Researcher: The target is a bacterial low-complexity protein, possibly a single domain of it: MILRQLVTFLLAITFYFSALPAQAATKYAPPLSFSNAQLSGQDFSGQTLPAAEFSNANLFETNFANANLRGAVMSASIMNKANLHAADLTYAMVDQANLTDADLSDAVLVESILLRSIFENTNIAGADFTDALLDGGQIRELCQIASGVNSQTGVSTRESLGCR

The starting minibinder is: SLEELEKEVKEMMKKKLEKAPPAKNKETLKERKAILRKAFKQAMQKYADDKEARKKIKKIYKKHQDKDLDKLIDEILKFIQ

Computed backbone of the complex, before any changes:
């Protein structure tokens, strides 16, 4: 067994966390799935939601500030005006999402999937996009507004996008 | 074992794909896109230490089109084997 098996091991760990409540509370059976859910205005701030499923969910004005969303699936979700400030979205799938007016300031988006997502008027100050999957048009648009340094990773937003 | 889990996930995805109607409308397309997403996520996690493999997997996912999704799913499933 070598380092290549670490991903498979991390998958099992991720599956384990999806099967158990993060706060040792047992009221919610893993995996947590909110696919197609109507969650507008809900407050998930500070919650531990690794690998949570939010595909096609209505997350309008939902609060995810400081949430652990590692490996979460938010594909095709409506996140207009959502608060994702300082959220950990490492390995998250956030493709085909609407992030218009959302707050991604200081978010960690390392190795996230962002293809075909809309970033109109999105706050990305201090967000870390290292190795995120974006197309060239998205990167050009984001580089026009990129600023700041991520408080958790220390990476410049401009550097993480490969601006200039 | 982790290998057994990976095989189980791959078989579940294949069975779901075989039962799904042709991807000609929004509902069947959505279902096939969900299968593609799960296969992609599994493959990316398997190759966390192999950036070149992840580049290849990402290139397939960039082709995420409304046509020929079953072919893209099969291409990604090759990485889970």
């Amino acid at each position: 067994m070598i380092l290549r098996q670490l991903v498979t091991f991390l998958l099992a760990i991720t599956f384990y966390f999806s099967a158990l409540p993060a706060q040792a509370a047992t009221k919610y059976a893993p995996p947590l799935s909110f696919s197609n859910a109507q969650l507008s205005g809900q407050d998930f701030s500070g919650q531990t939601l690794p690998a949570a499923e939010f595909s096609n969910a209505n997350l309008f004005e939902t609060n995810f500030a400081n949430a652990n969303l590692r490996g979460a699936v938010m594909s095709a979700s409506i996140m207009n005006k959502a608060n994702l400030h300082a959220a950990d979205l490492t390995y998250a799938m956030v493709d085909q999402a609407n992030l218009t007016d959302a707050d991604l300031s200081d978010a960690v988006l390392v190795e996230s999937i962002l293809l075909r997502s809309i970033f109109e008027n999105t706050n990305i100050a201090g967000a870390d996009f290292t190795d995120a999957l974006l197309d060239g048009g998205q990167i050009r648009e984001l580089c026009q507004i990129a600023s700041g340094v991520n408080s958790q990773t220390g990476v410049s937003t401009r550097e993480s996008l490969g601006c200039r | 074992s982790l290998e057994e889990l990976e095989k189980e996930v791959k078989e579940m995805m294949k069975k779901k794909l075989e039962k799904a109607p042709p991807a000609k409308n929004k509902e069947t397309l959505k279902e096939r896109k969900a299968i593609l997403r799960k296969a992609f996520k599994q493959a990316m996690q398997k190759y966390a230490d192999d950036k070149e493999a992840r580049k290849k997997i990402k290139k397939i996912y960039k082709k995420h089109q409304d046509k020929d999704l079953d072919k893209l799913i099969d291409e990604i499933l090759k990485f889970i084997q």

Modeller: The structures and binding effects described here, however plausible, are computed predictions and not measurements.

Researcher: What do the binder mutations Y47→G in helix 2 and K58→Y in helix 3 do?

Modeller: They give a much poorer predicted binder than the start, with no reliable placement on the target. Binder K58 originally lies against target L133 and hydrogen-bonds to the backbone of target D131. Tyrosine removes its charge, while glycine may loosen helix 2, even though binder Y47 has no steady target contact.

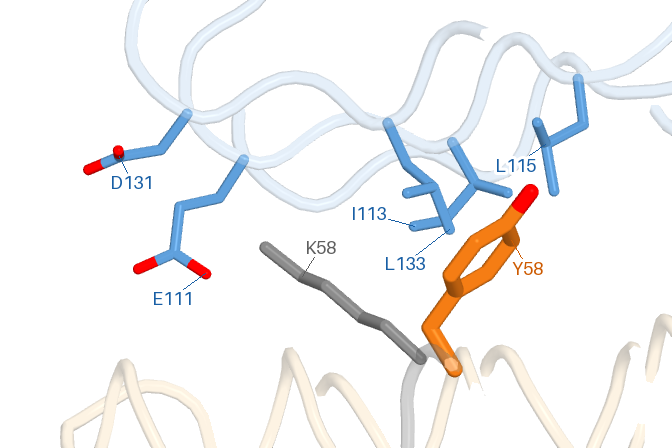
K58→Y overlaid on the earlier pose, with the old side chain gray, the new one orange, and target E111, D131 and L133 blue. Dashes in these pictures mark polar contacts in a single prediction; the text follows the consensus of the predictions, so the two can differ.

Researcher: Returning to the start, what about R37→Q in helix 2 with Y61→V in helix 3?

Modeller: That is predicted to be strongly deleterious, leaving the pose uncertain. Binder R37 normally rests on target S75 and M93, while binder Y61 covers target M93 and I113 and hydrogen-bonds to D95. Shorter side chains may leave that patch exposed.

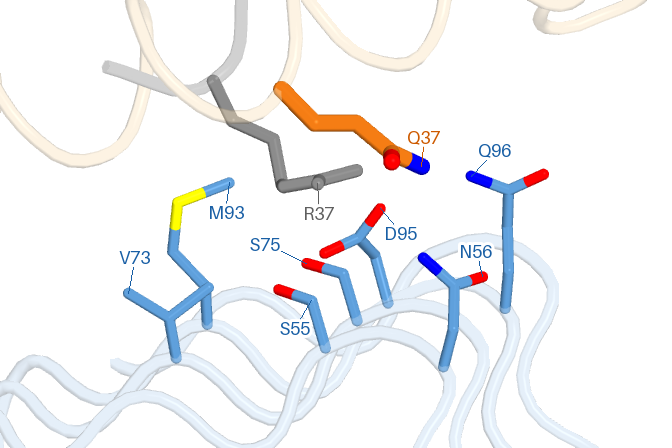
R37→Q near target S75 and M93.

Researcher: And K58→R, with Q65→Y in the loop after helix 3?

Modeller: This is a better predicted binder and becomes the running best. Binder R58 keeps the lysine's contacts and adds salt bridges to target E111 and D131. Where glutamine only grazes target R116, binder Y65 lies against target L115 and R116 and hydrogen-bonds to D95 and Q96. The pose shifts, costing contacts that include binder Y61's hydrogen bond to target D95. Arginine's broad charged tip and tyrosine's polar-tipped ring both seem suited to their surroundings, so neither earns sole credit.

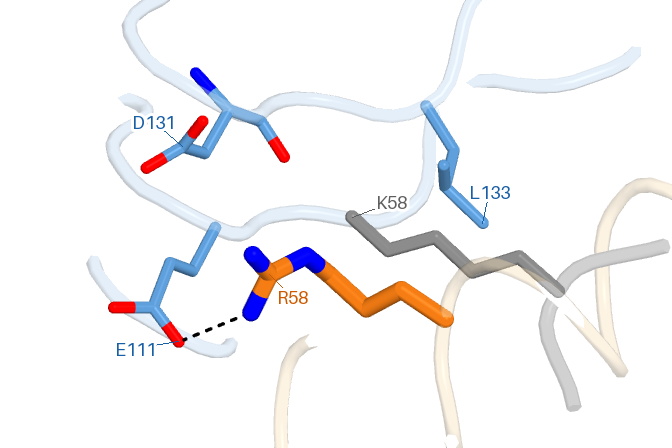
K58→R beside target E111, D131 and L133.

Researcher: With both carried forward, how does F40→Y in helix 2 fare alongside R58→E?

Modeller: It is a far poorer predicted binder, without a dependable pose. Glutamate probably repels target E111 and D131, the arginine's acidic partners. Binder F40 sits on target M93 and I113, a nonpolar surface where an added hydroxyl could also be costly.

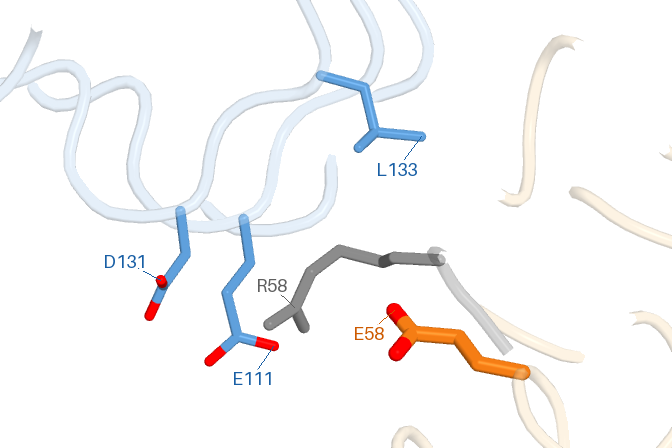
R58→E overlaid on the earlier pose, with target E111, D131 and L133.

Researcher: What about K33→L in helix 2 and the loop mutation D68→M?

Modeller: The pair is predicted to be deleterious. Binder K33 hydrogen-bonds to target Q96, whereas leucine's side chain cannot and hardly reaches it. Binder position 68 has no steady contact either way. The lost bond may matter, though the pose also moves and other contacts change.

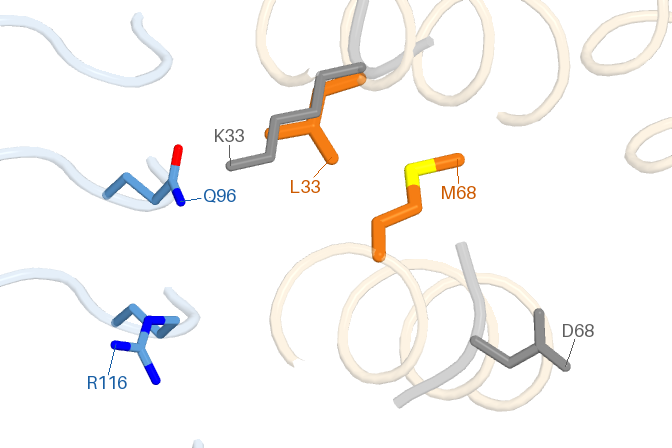
K33→L and D68→M, with target Q96 and R116.

Researcher: Suppose the running best takes L5→V in helix 1 and K62→V in helix 3?

Modeller: It becomes a much poorer predicted binder whose placement is unresolved. Binder K62 touches target L133 and hydrogen-bonds to the backbone of target L134, a bond valine's short, nonpolar side chain cannot make. Binder L5 has no lasting target contact, so any effect there may be indirect.

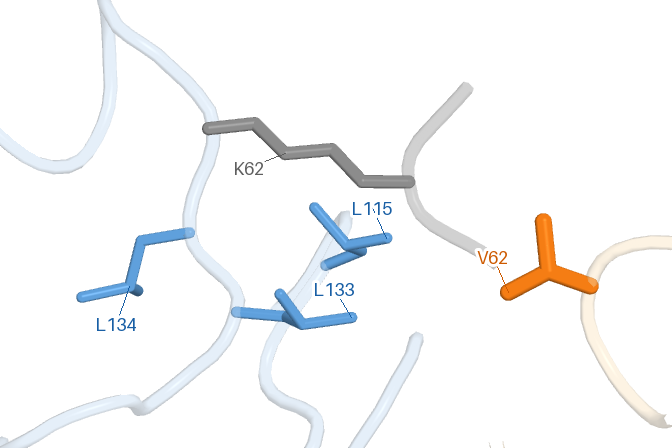
K62→V overlaid on the earlier pose, with target L115, L133 and L134.

Researcher: What happens with Y61→D and, in the loop, D66→Y?

Modeller: They are predicted to be highly deleterious, and no clear pose emerges. Binder Y61 spans target M93, I113, L115 and L133, a hydrophobic patch unlikely to welcome aspartate. Tyrosine also cannot preserve binder D66's salt bridge to target R116.

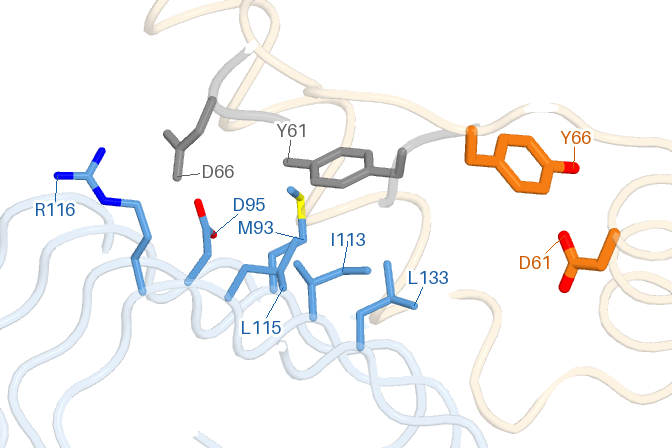
Y61→D and D66→Y overlaid on the earlier pose, with target M93, I113, L115, R116 and L133.

Researcher: How about R37→W with Y65→I?

Modeller: This design is a poorer predicted binder, with an uncertain pose. Tryptophan may be too bulky where binder R37 meets target S75 and M93. Isoleucine lacks the hydroxyl of binder Y65, which hydrogen-bonds to target D95 and Q96.

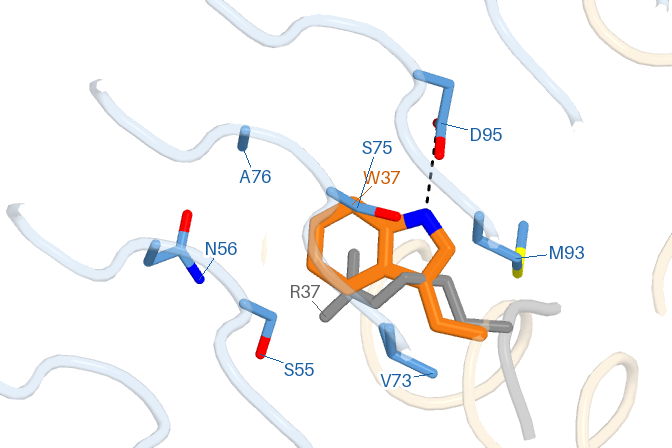
R37→W among target S55, V73, S75 and M93.

Researcher: And L5→V combined with R58→F?

Modeller: That is predicted to be deleterious, and the new contacts cannot be assigned reliably. Phenylalanine might still reach target L133, but it cannot replace the arginine's salt bridges to target E111 and D131. The valine's share is unknown.

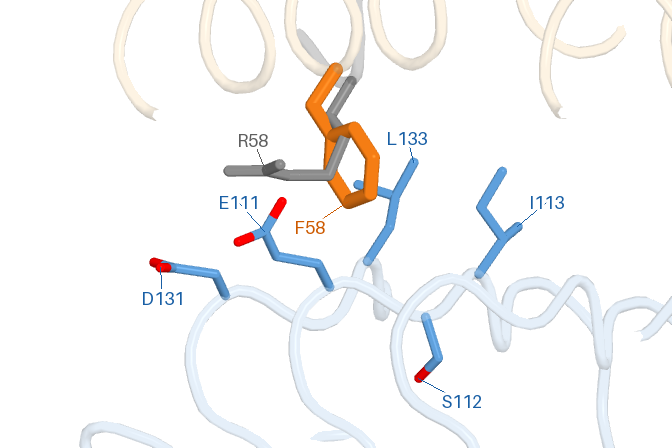
R58→F near target E111, I113, D131 and L133.

Researcher: What does R58→S do with A48→K, in the loop after helix 2?

Modeller: The result is a poorer predicted binder. Serine keeps contact with target L133 but loses E111 and D131. Binder position 48 stays without a steady partner. Binder K51 picks up a salt bridge to target D131, apparently too little to make up for the arginine.

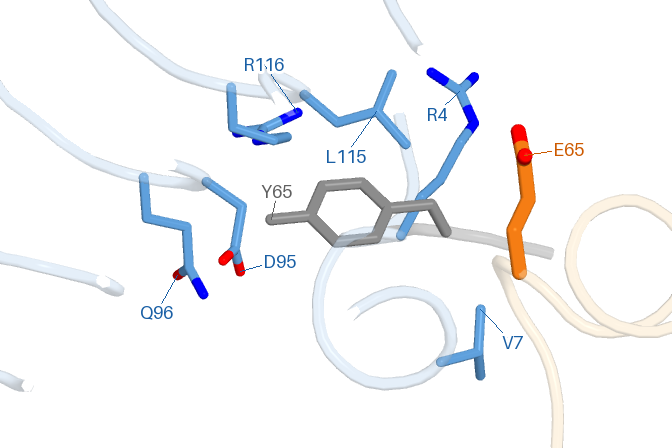
Y65→E near target D95, Q96, L115 and R116.

Researcher: What about K33→L with Y65→E?

Modeller: Together they are predicted to be strongly deleterious, with no trustworthy pose. Glutamate removes the ring lying on target L115 and R116 and may repel target D95. Leucine also gives up binder K33's hydrogen bond to target Q96.

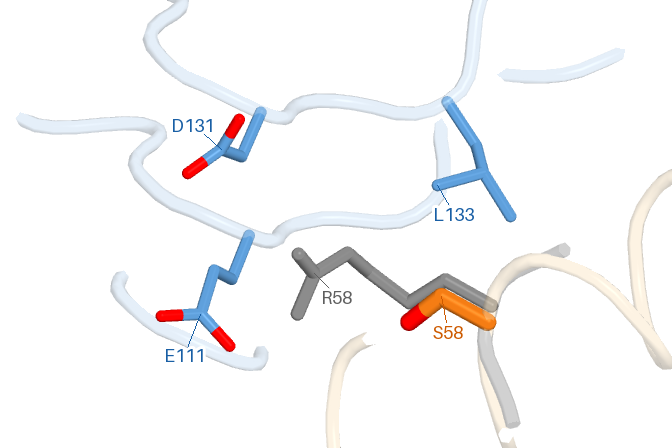
R58→S beside target E111, D131 and L133.

Researcher: How do K41→E in helix 2 and K62→E compare with the running best?

Modeller: They make a far poorer predicted binder that cannot be placed with confidence. Binder K41 forms a salt bridge with target E53 and hydrogen-bonds to the backbone of target A51, as binder K62 does to that of target L134. Glutamate cannot donate those bonds and would probably repel target E53.

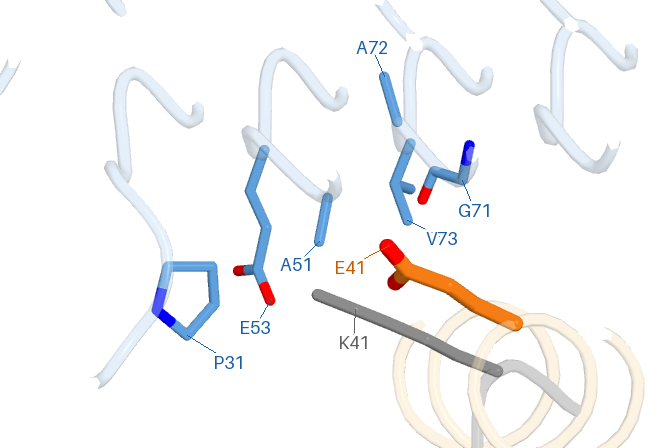
K41→E overlaid on the earlier pose, with target A51, E53 and V73.

Researcher: What if L5→V and K33→L come together?

Modeller: The combination is predicted to be deleterious. Leucine again only brushes target Q96 in place of a hydrogen bond, and binder position 5 has no steady contact. The pose shifts, with binder R58 trading target L133 for I113 and binder D70 pairing with target R4. Every design carrying K33→L fares worse, but always beside another mutation.

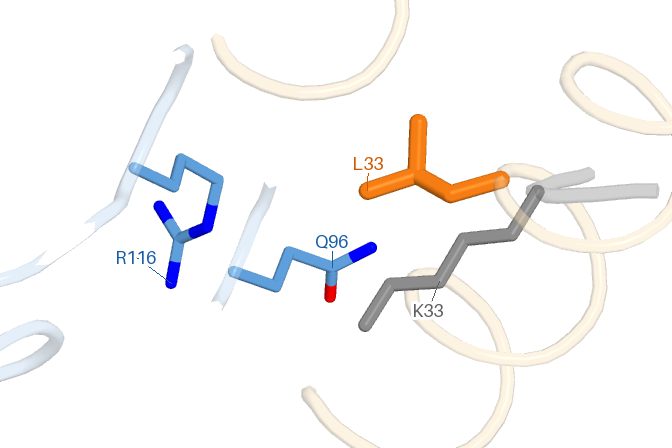
K33→L with the old binder overlaid on the new pose, near target Q96 and R116.

Researcher: And E4→D in helix 1 with R58→Y?

Modeller: That is a much poorer predicted binder, lacking a settled pose. Binder E4 has no steady target contact and aspartate keeps its charge, so losing the arginine's salt bridges to target E111 and D131 seems the likelier cause.

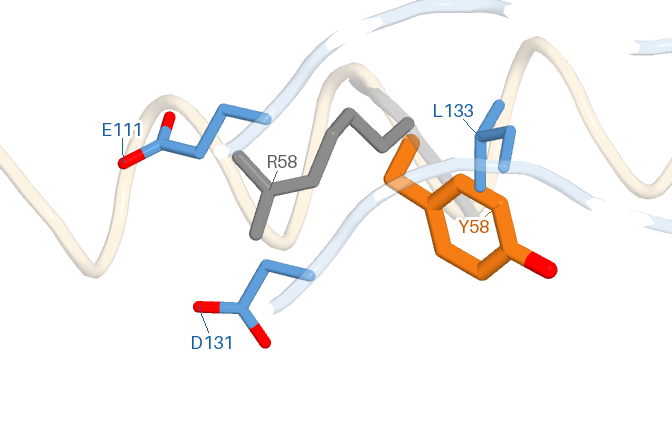
R58→Y overlaid on the earlier pose, with target E111, D131 and L133.

Researcher: What comes of F40→E with D66→R?

Modeller: They are predicted to be severely deleterious, and the complex is poorly defined. Glutamate puts a charge where binder F40 meets the nonpolar target M93 and I113. Arginine replaces binder D66's attraction to target R116 with likely repulsion. Either could account for the decline.

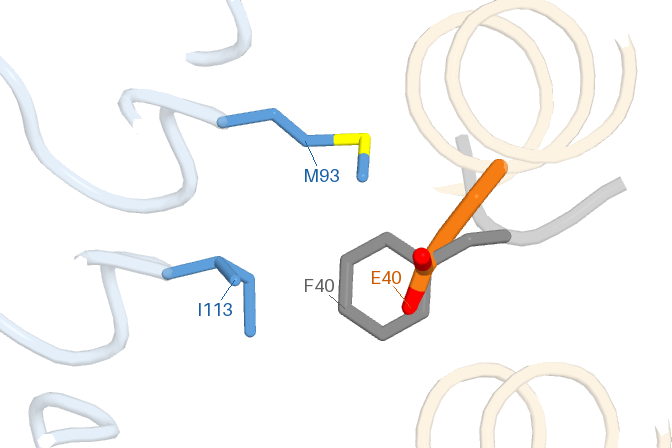
F40→E overlaid on the earlier pose, with target M93 and I113.

Researcher: How about K30→Q in helix 2 with Y61→F?

Modeller: This is a much better predicted binder and becomes the running best. Binder position 30 has no steady contact before or after. Binder F61 stays on target M93 and I113 but leaves L115 and L133. As the pose shifts, binder L36 reaches target M93, binder R37 adds target S55 and V73, and binder R58 loses target L133. The tyrosine had already lost its bond to target D95, so shedding the hydroxyl may help the ring settle on a nonpolar patch, though the two mutations cannot be separated.

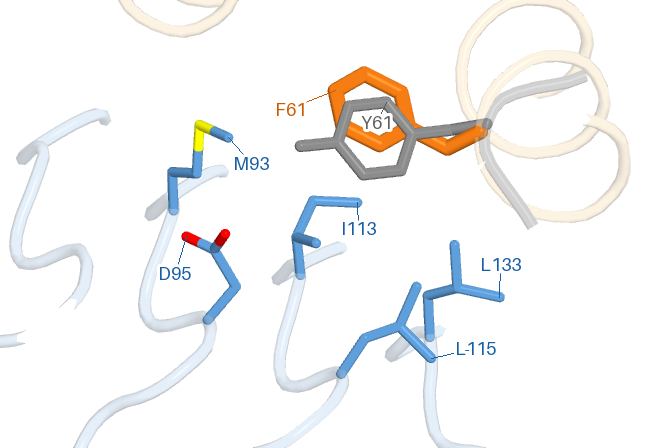
Y61→F among target M93, D95, I113, L115 and L133.

Researcher: Which design is best overall?

Modeller: The one carrying K30→Q, K58→R, Y61→F and Q65→Y, a far better predicted binder than the start, with a confidently modelled interface: SLEELEKEVKEMMKKKLEKAPPAKNKETLQERKAILRKAFKQAMQKYADDKEARKKIRKIFKKHYDKDLDKLIDEILKFIQ

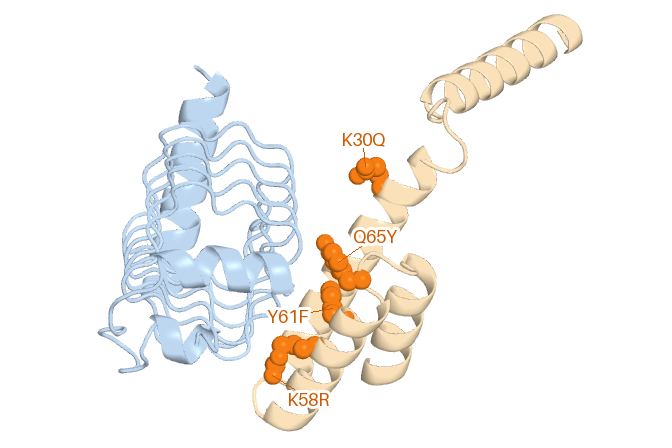
The final complex, with the target pale blue, the binder pale orange and side chains that differ from the start as orange spheres.

Researcher: What does this target want from a binder?

Modeller: The predictions favor a nonpolar centre, with binder F40 and F61 on target M93 and I113, flanked by binder L36 and the long side chain of R37. Around it they favor matched charges: binder R54 and R58 at target E111, binder K41 at target E53, and binder D66 at target R116. They also favor keeping binder K62 against target L133, and tyrosine at binder position 65 to cover target L115 and R116 while hydrogen-bonding to D95 and Q96.

Since the mutations come in pairs, each preference is an inference. The predictions argue against acids or hydroxyls in the nonpolar centre, reversed charges around its edge, uncharged replacements for binder R58, and loss of the rings at binder positions 61 and 65.